# Fitting an antibody to an L,D-transpeptidase domain

The target is a protein from Bacillota that contains an L,D-transpeptidase catalytic domain, a fold known for cross-linking bacterial cell walls. The site in play is a surface of β-strands and neighboring loops, and the binder is an antibody Fv.

Target sequence: MAYQIFISVGKKRMTVTRNGRTIRRYPIAVGKMLTPTPVGTYTIINKQPNPGGPFGVMWMGLSAPHYGIHGTNDPSSIGKNVSKGCIRMFNKDVLELSRMVPVGTRVYIGR

Starting antibody: VH: QVQLVQSGAEVKKPGSSVKVSCKASGGTIRQRLISWVRQAPGQGLEWMGGISIEPEFTNYAQKFQGRVTITADESSAYMELSSLRSEDTAVYYCATDEDTSDSTVFDYWGQGTLVTVSS VL: DIQMTQSPSTLSASVGDRVTITCRASQNLYNPLAWYQQKPGKAPNLLIYKASNLHTGVPSRFSGSGSGTEFTLTISSLQPDDLATYYCQQSFRGDTFGQGTKVEVK

Computed backbone of the complex, before any changes:
Amino acid sequence: MAYQIFISVGKKRMTVTRNGRTIRRYPIAVGKMLTPTPVGTYTIINKQPNPGGPFGVMWMGLSAPHYGIHGTNDPSSIGKNVSKGCIRMFNKDVLELSRMVPVGTRVYIGR
Amino acid sequence: QVQLVQSGAEVKKPGSSVKVSCKASGGTIRQRLISWVRQAPGQGLEWMGGISIEPEFTNYAQKFQGRVTITADESSAYMELSSLRSEDTAVYYCATDEDTSDSTVFDYWGQGTLVTVSS
Amino acid sequence: DIQMTQSPSTLSASVGDRVTITCRASQNLYNPLAWYQQKPGKAPNLLIYKASNLHTGVPSRFSGSGSGTEFTLTISSLQPDDLATYYCQQSFRGDTFGQGTKVEVK
């Protein structure tokens, strides 16, 4: 099984593919103008369940230092440019994602 | 399984632009990530950028940001490089991975397109 | 940026020799490292992916190993068909190729 994660900063959407086919789409929050989510190609390097606070129920680190995909304690932020650059998801969505994709999954962040 | 067929060699003047095409034979590129990689004479491989139509994604290497534009349709990807210089003389490849592969690699390559930039 | 440095740049060997090519990353990688073979006038061909997995149709004399910052491509018994330039590629953050190792006949 080959999973890939595509993030559109402009659309505030995550698309997950498996073997080249879209299997999930999630709404996300992305970075503010002064702290933008970094465009590029990355890899999931770790997972930390229950990191607490603003990270909600799951943190998945990216190969860009200090950036990750995580849950939230503020669900109203989803769909907005509000973070310091990390990708925020609803807690139910980030839990589903974390069970689906392994460490080492490629993450493509585009406009 | 997929064959990538590229447009023919080009000779260009400094300051002009070149657009190289890459067509998938017998199929579609709609759900593939197509990358462009170049190789100057006697030099190594250099990733330039990549595109996916579905999911929508485009990214460029920082070195080429502002000079490269990569586009695609159902069957073909295109790489346009502007403000050409003599050091842009290279063979330009398109490449993709197998859509069922769990790797982040290029297992299908076009035949290459020589672009020569000379006055 | 993650830099990839190959050694040696050129390697002379005889048919039947064991050949070892090293690729070093400027920072720790997980497993997304690949090896390619390129013959003159041809596009590269994938040999190894995820550091150690042999690509379909690649002869078993090729193997890959390593982790972290150091990765090795080994040809257990060099054949005439193996005379080529070899490249490593990381895809941990962005995509970066090594500068290449040319394998020549002694």

Residues are numbered sequentially along each chain, without an antibody numbering scheme. At the start, heavy-chain CDR-H2 lies against target F6 and Y108, while light-chain CDR-L3 runs along target T41 to T43. Each mutant is compared with the parent sequence, meaning the best design so far.

Every structure and binding effect here is computed, and however plausible, none has been measured.

## 1. Heavy-chain V105→A

Heavy-chain V105, in CDR-H3, makes no steady contact with the target. Would V105→A make predicted binding worse or better?

Better, and the mutant becomes the parent sequence. Alanine makes no steady contact either, so the interface offers no direct explanation. A smaller side chain may help the loop settle.

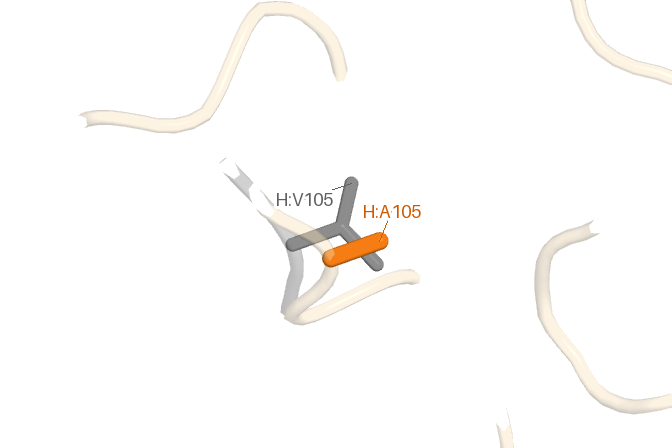
Heavy-chain V105→A, with the old side chain gray and the new one orange; target residues, blue in these close-ups, are too distant to appear here. Only one of the repeated predictions is pictured each time, with dashes for its possible hydrogen bonds; only those that persist from model to model count as bonds in the text.

## 2. Light-chain F92→V

Light-chain F92, in CDR-L3, packs against target T43, I45 and S63, and its backbone hydrogen-bonds to T43 and S63. True or false: F92→V is predicted to outperform the parent sequence.

False: it falls far behind, and F92 stays. The mutant has no reliable modelled pose, so its contacts are unknown. Valine is probably too short to replace the ring, whose packing may also hold the backbone in position.

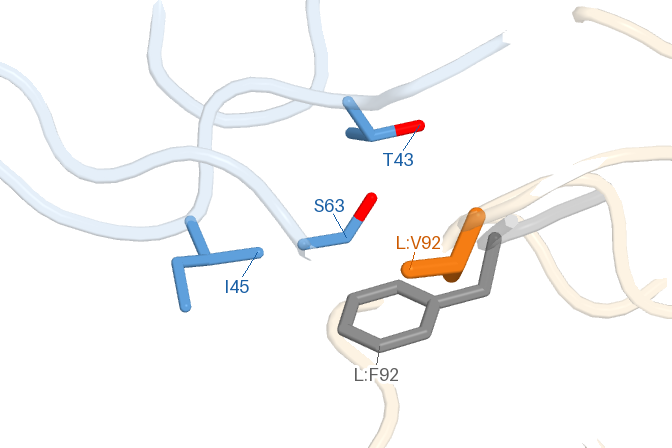
Light-chain F92→V, with target T43, I45 and S63.

## 3. Light-chain L29→I

Light-chain L29, in CDR-L1, has no lasting contact with the target. Is L29→I tolerated without loss of predicted affinity?

Yes, predicted affinity even improves, and the change is kept. Isoleucine also stays off the target, leaving the gain unexplained by contacts. Its branching close to the backbone might support the loop's shape.

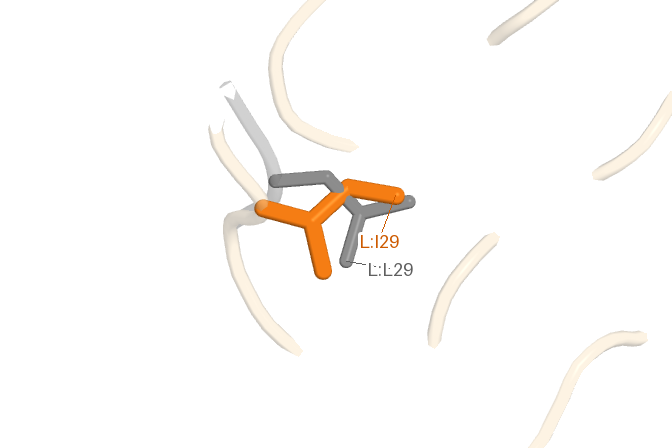
Light-chain L29→I, with no target residue near enough to draw.

## 4. Heavy-chain P55→A + T104→Y

Heavy-chain P55, in CDR-H2, rests on target F6, T15 and T17, and heavy-chain T104, in CDR-H3, rests on target R106. Would P55→A + T104→Y alter predicted binding?

Yes, the mutant is expected to bind more strongly, and both changes carry forward. Y104 packs against target T105 and R106 and hydrogen-bonds to the backbone of Y3, while A55 touches only F6.

Elsewhere, heavy-chain S52 meets target F6, and the light-chain G94 backbone bonds to target R106. Heavy-chain E54 loses its salt bridge to target R25 but gains a hydrogen bond to the T22 backbone. Tyrosine's reach and alanine's greater backbone freedom could each help, and this mutant cannot separate them.

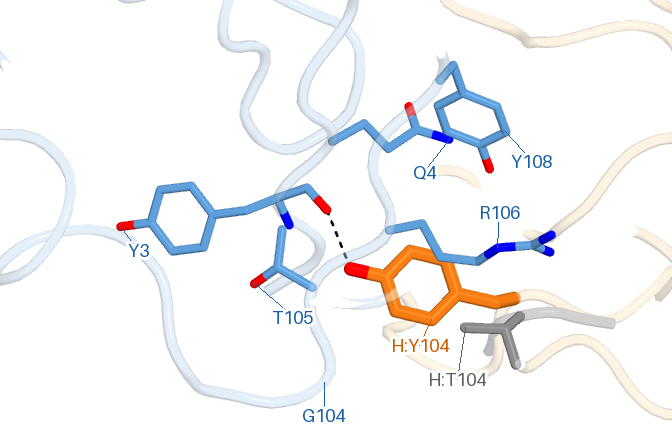
Heavy-chain T104→Y, with target Y3, T105, R106 and neighbors.

## 5. Heavy-chain T100→R

Heavy-chain T100, in CDR-H3, only grazes target N19. Would T100→R weaken or strengthen predicted binding?

Neither, so the parent sequence stands. Arginine packs against N19 but forms no salt bridge. Laying a long, flexible side chain against a polar loop may cost about as much as it gains.

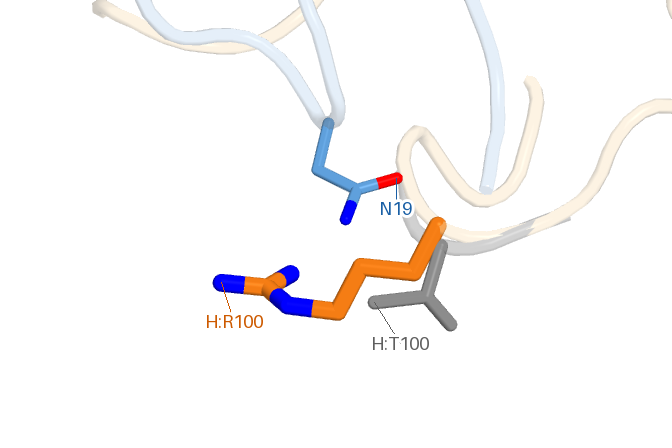
Heavy-chain T100→R, with target N19.

## 6. Light-chain D95→S

Light-chain D95, in CDR-L3, forms a salt bridge with target R106. True or false: D95→S would beat the parent sequence in predicted binding.

False, it does worse, and D95 stays. Serine has no steady target contact. Light-chain S91 picks up a different hydrogen bond to R106, but its backbone bonds to target T43 and R106 disappear, as does the one from light-chain G94 to R106. The aspartate's charge likely holds the arginine where the rest of the loop can engage it.

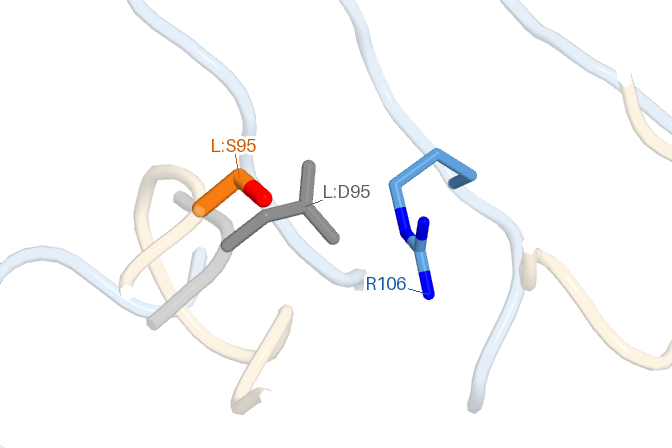
Light-chain D95→S, with target R106.

## 7. Heavy-chain L33→I + light-chain G94→L

Heavy-chain L33, in CDR-H1, packs against target Y108. Light-chain G94, in CDR-L3, pairs with the backbone of target T41 and hydrogen-bonds to R106. Can the antibody take L33→I + G94→L without losing predicted affinity?

No, the predicted loss is large, and both changes are dropped. I33 touches target F6 as well as Y108. L94 keeps the T41 pairing and packs on target G40, but loses the R106 bond, and the light-chain S91 backbone lets go of T43 and R106.

New contacts from heavy-chain N59 to target I109 and heavy-chain T100 to target N19 do not compensate. A bulky replacement for glycine may distort CDR-L3, though neither change is tested alone.

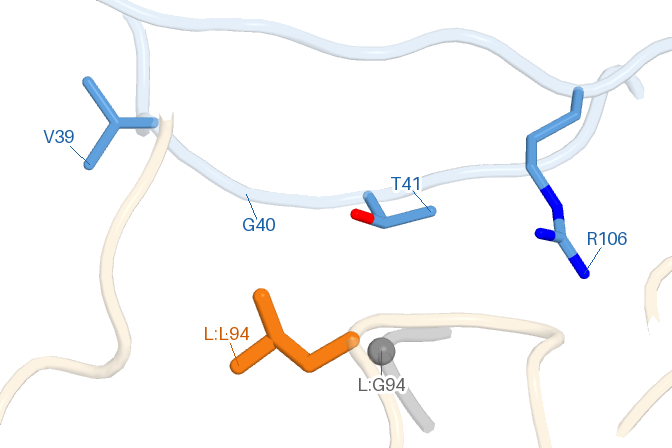
Light-chain G94→L, with target V39, G40, T41 and R106.

## 8. Heavy-chain F57→Y

Heavy-chain F57, in CDR-H2, lies against target F6, Y108, I109 and G110. Would F57→Y be expected to bind any differently?

No, essentially the same, and F57 is retained. Tyrosine keeps the packing except at I109, and heavy-chain T100 settles against target N19. The shared aromatic ring seems to do the work, since the added hydroxyl finds no partner on the target.

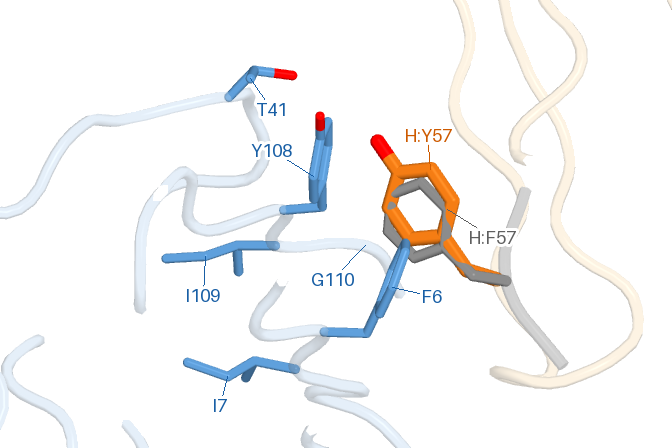
Heavy-chain F57→Y, with target F6, Y108, I109, G110 and neighbors.

## 9. Light-chain S91→N

Light-chain S91, in CDR-L3, hydrogen-bonds through its backbone to target T43 and R106. Would S91→N make the antibody a worse or better binder in the prediction?

Neither, and the parent sequence is unchanged. Asparagine preserves those backbone bonds and adds no contact. Exchanging these polar side chains apparently gives the target nothing new.

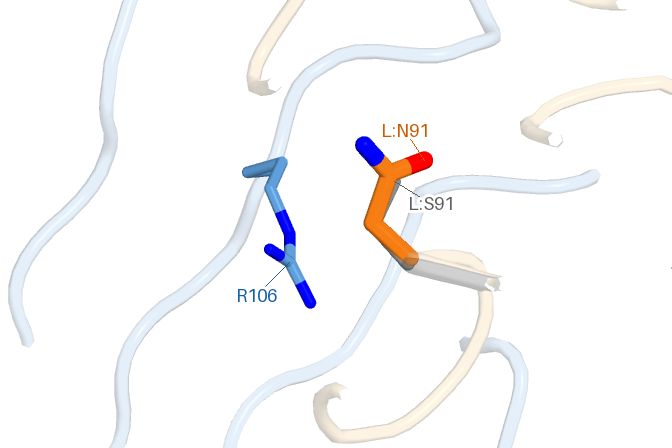
Light-chain S91→N, with target R106.

## 10. Light-chain S91→I

The same serine, with its backbone bonds to target T43 and R106, now becomes isoleucine. True or false: S91→I comes out ahead in predicted binding.

True, and it becomes the parent sequence. I91 keeps the backbone bonds and also packs against R106, while heavy-chain T100 rests on target N19. Arginine has a hydrocarbon stretch below its charged tip, and nonpolar packing there could explain why isoleucine helps where asparagine does not.

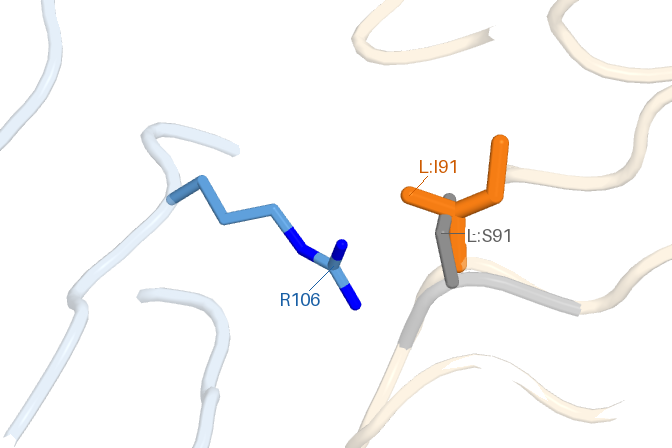
Light-chain S91→I, with target R106.

## 11. Heavy-chain Q31→Y

Heavy-chain Q31, in CDR-H1, touches target G20. Does predicted affinity survive Q31→Y?

Yes, it is about unchanged, so Q31 stays. Tyrosine covers G20 and extends to target R21. That extra contact may be too exposed to contribute much.

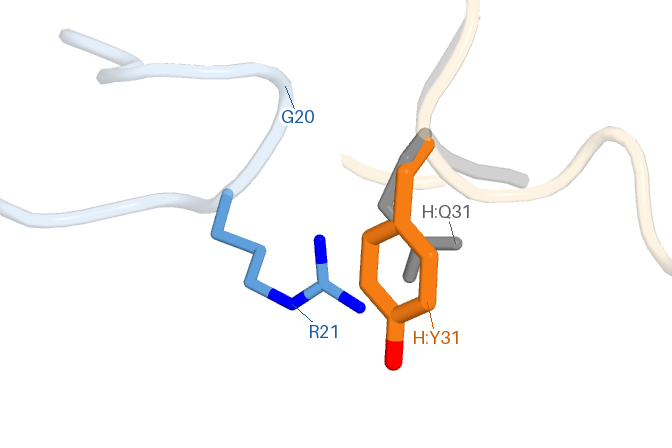
Heavy-chain Q31→Y, with target G20 and R21.

## 12. Light-chain P32→F

Light-chain P32, in CDR-L1, has no steady target contact. Would P32→F shift the modelled binding strength?

Not appreciably, and the change is set aside. Phenylalanine reaches target T43 and G104. Its packing might be offset by the loss of proline's rigidity, but the contacts alone do not explain the tie.

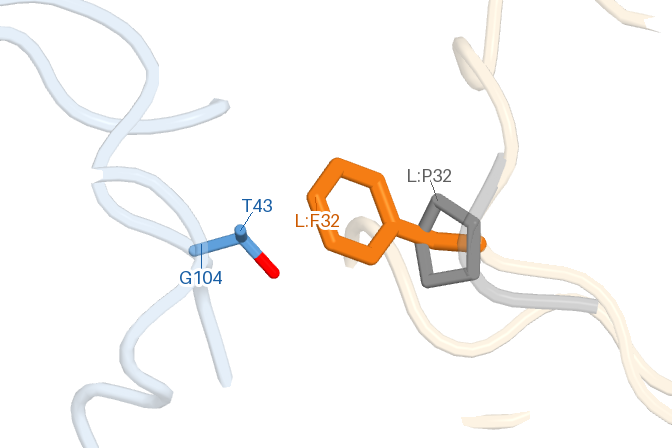
Light-chain P32→F, with target T43 and G104.

## 13. Heavy-chain S52→H

Heavy-chain S52, in CDR-H2, sits against target F6. Would S52→H hurt or help predicted binding?

It hurts badly, and S52 stays. Histidine still touches F6, but the antibody shifts. Heavy-chain E56 trades its salt bridge with target K11 for a backbone hydrogen bond, Y104 loses its bond to target Y3, and T100 leaves target N19.

The heavy chain gains contacts from E54 to target T22 and from A55 to target T15, which evidently fall short. The ring is probably too large for the space serine occupies.

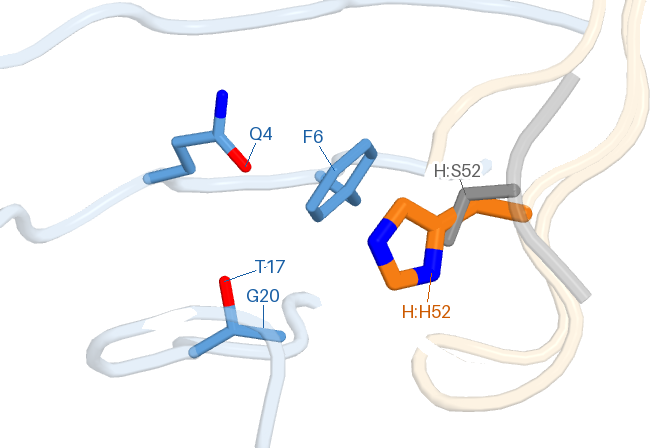
Heavy-chain S52→H, with target Q4, F6, T17 and G20.

## 14. Heavy-chain S52→H + T100→Y

In the parent sequence, heavy-chain S52 touches target F6, and heavy-chain T100 touches target N19. True or false: S52→H + T100→Y is predicted to outdo it.

False, it does far worse, and neither change is kept. Y100 packs against target A2, N19 and G20 and hydrogen-bonds to the N19 backbone. H52 remains on F6, but the pose shifts again: the salt bridge to target K11 breaks, and heavy-chain Y104 loses target Y3 and T105.

Histidine alone causes a similar setback, so it is the likely culprit. Tyrosine does not rescue it, and its own effect remains unknown.

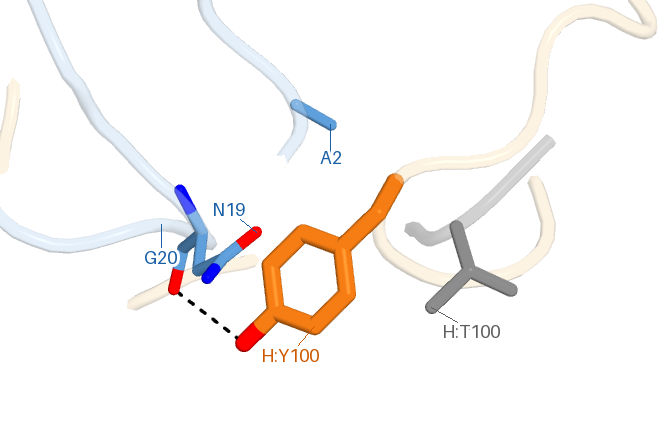
Heavy-chain T100→Y, with target A2, N19 and G20 and the old binder laid onto the new pose.

## 15. Heavy-chain L33→V

Heavy-chain L33, in CDR-H1, rests on target Y108. Is L33→V tolerated without a drop in predicted affinity?

Yes, with essentially no difference, so the parent sequence stands. Valine contacts target F6 and Y108, and heavy-chain D102 gains a contact with target A2. This spot seems to accept a smaller hydrophobic residue. Isoleucine makes the same contacts, which points toward light-chain G94→L as the trouble in mutant 7 without proving it.

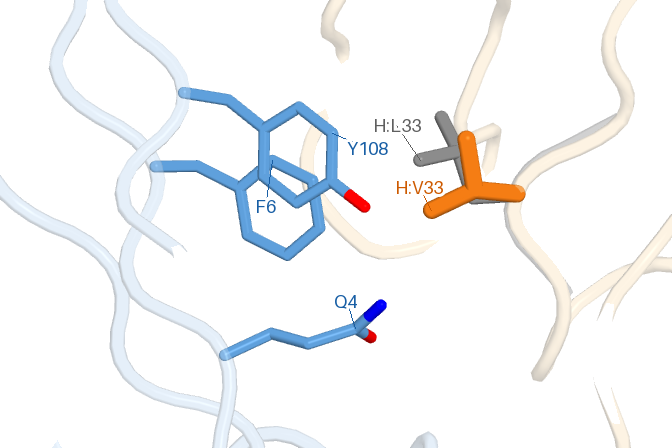
Heavy-chain L33→V, with target Q4, F6 and Y108.

## The resulting antibody

The best design is mutant 10, carrying heavy-chain P55→A + T104→Y + V105→A and light-chain L29→I + S91→I. It is predicted to bind far better than the starting antibody, with a confidently modelled interface.

Final sequence: VH: QVQLVQSGAEVKKPGSSVKVSCKASGGTIRQRLISWVRQAPGQGLEWMGGISIEAEFTNYAQKFQGRVTITADESSAYMELSSLRSEDTAVYYCATDEDTSDSYAFDYWGQGTLVTVSS VL: DIQMTQSPSTLSASVGDRVTITCRASQNIYNPLAWYQQKPGKAPNLLIYKASNLHTGVPSRFSGSGSGTEFTLTISSLQPDDLATYYCQQIFRGDTFGQGTKVEVK

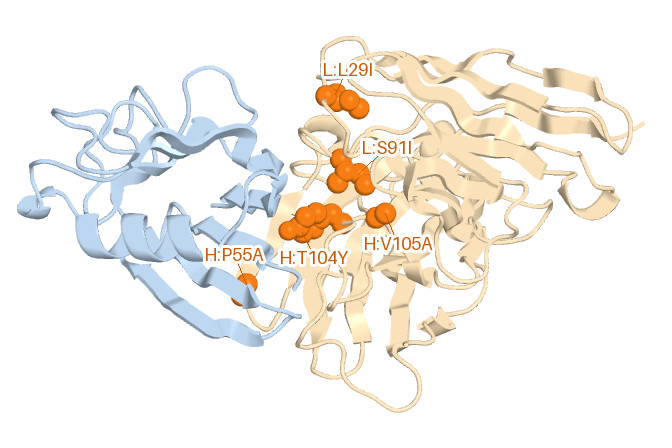
The final complex, with the target pale blue, the antibody pale orange and the side chains that differ from the start as orange spheres.

## What this target wants

The predictions favor a CDR-L3 whose backbone bonds to target T41, T43 and S63. On the light chain, that goes with an aromatic F92 against target I45, R93 against target Y42 and, probably, glycine at 94. Target R106 is best met with both charge and nonpolar packing, from light-chain D95 and I91.

On the heavy chain, the models favor an aromatic ring at 57 and a hydrophobic residue at 33 against the target's F6 and Y108 patch, with a small residue at 52. Acidic E56 meets target K11 and R13, and E54 bonds to target T22. Y104 reaches target Y3, T105 and R106, though its benefit is seen only together with A55. Away from the target, heavy-chain A105 and light-chain I29 are also favored.

The predictions argue against shrinking light-chain F92, removing the charge of light-chain D95 or crowding heavy-chain S52. Extra contact alone is not enough: heavy-chain Y31 and R100 and light-chain F32 all touch more of the target with no predicted gain.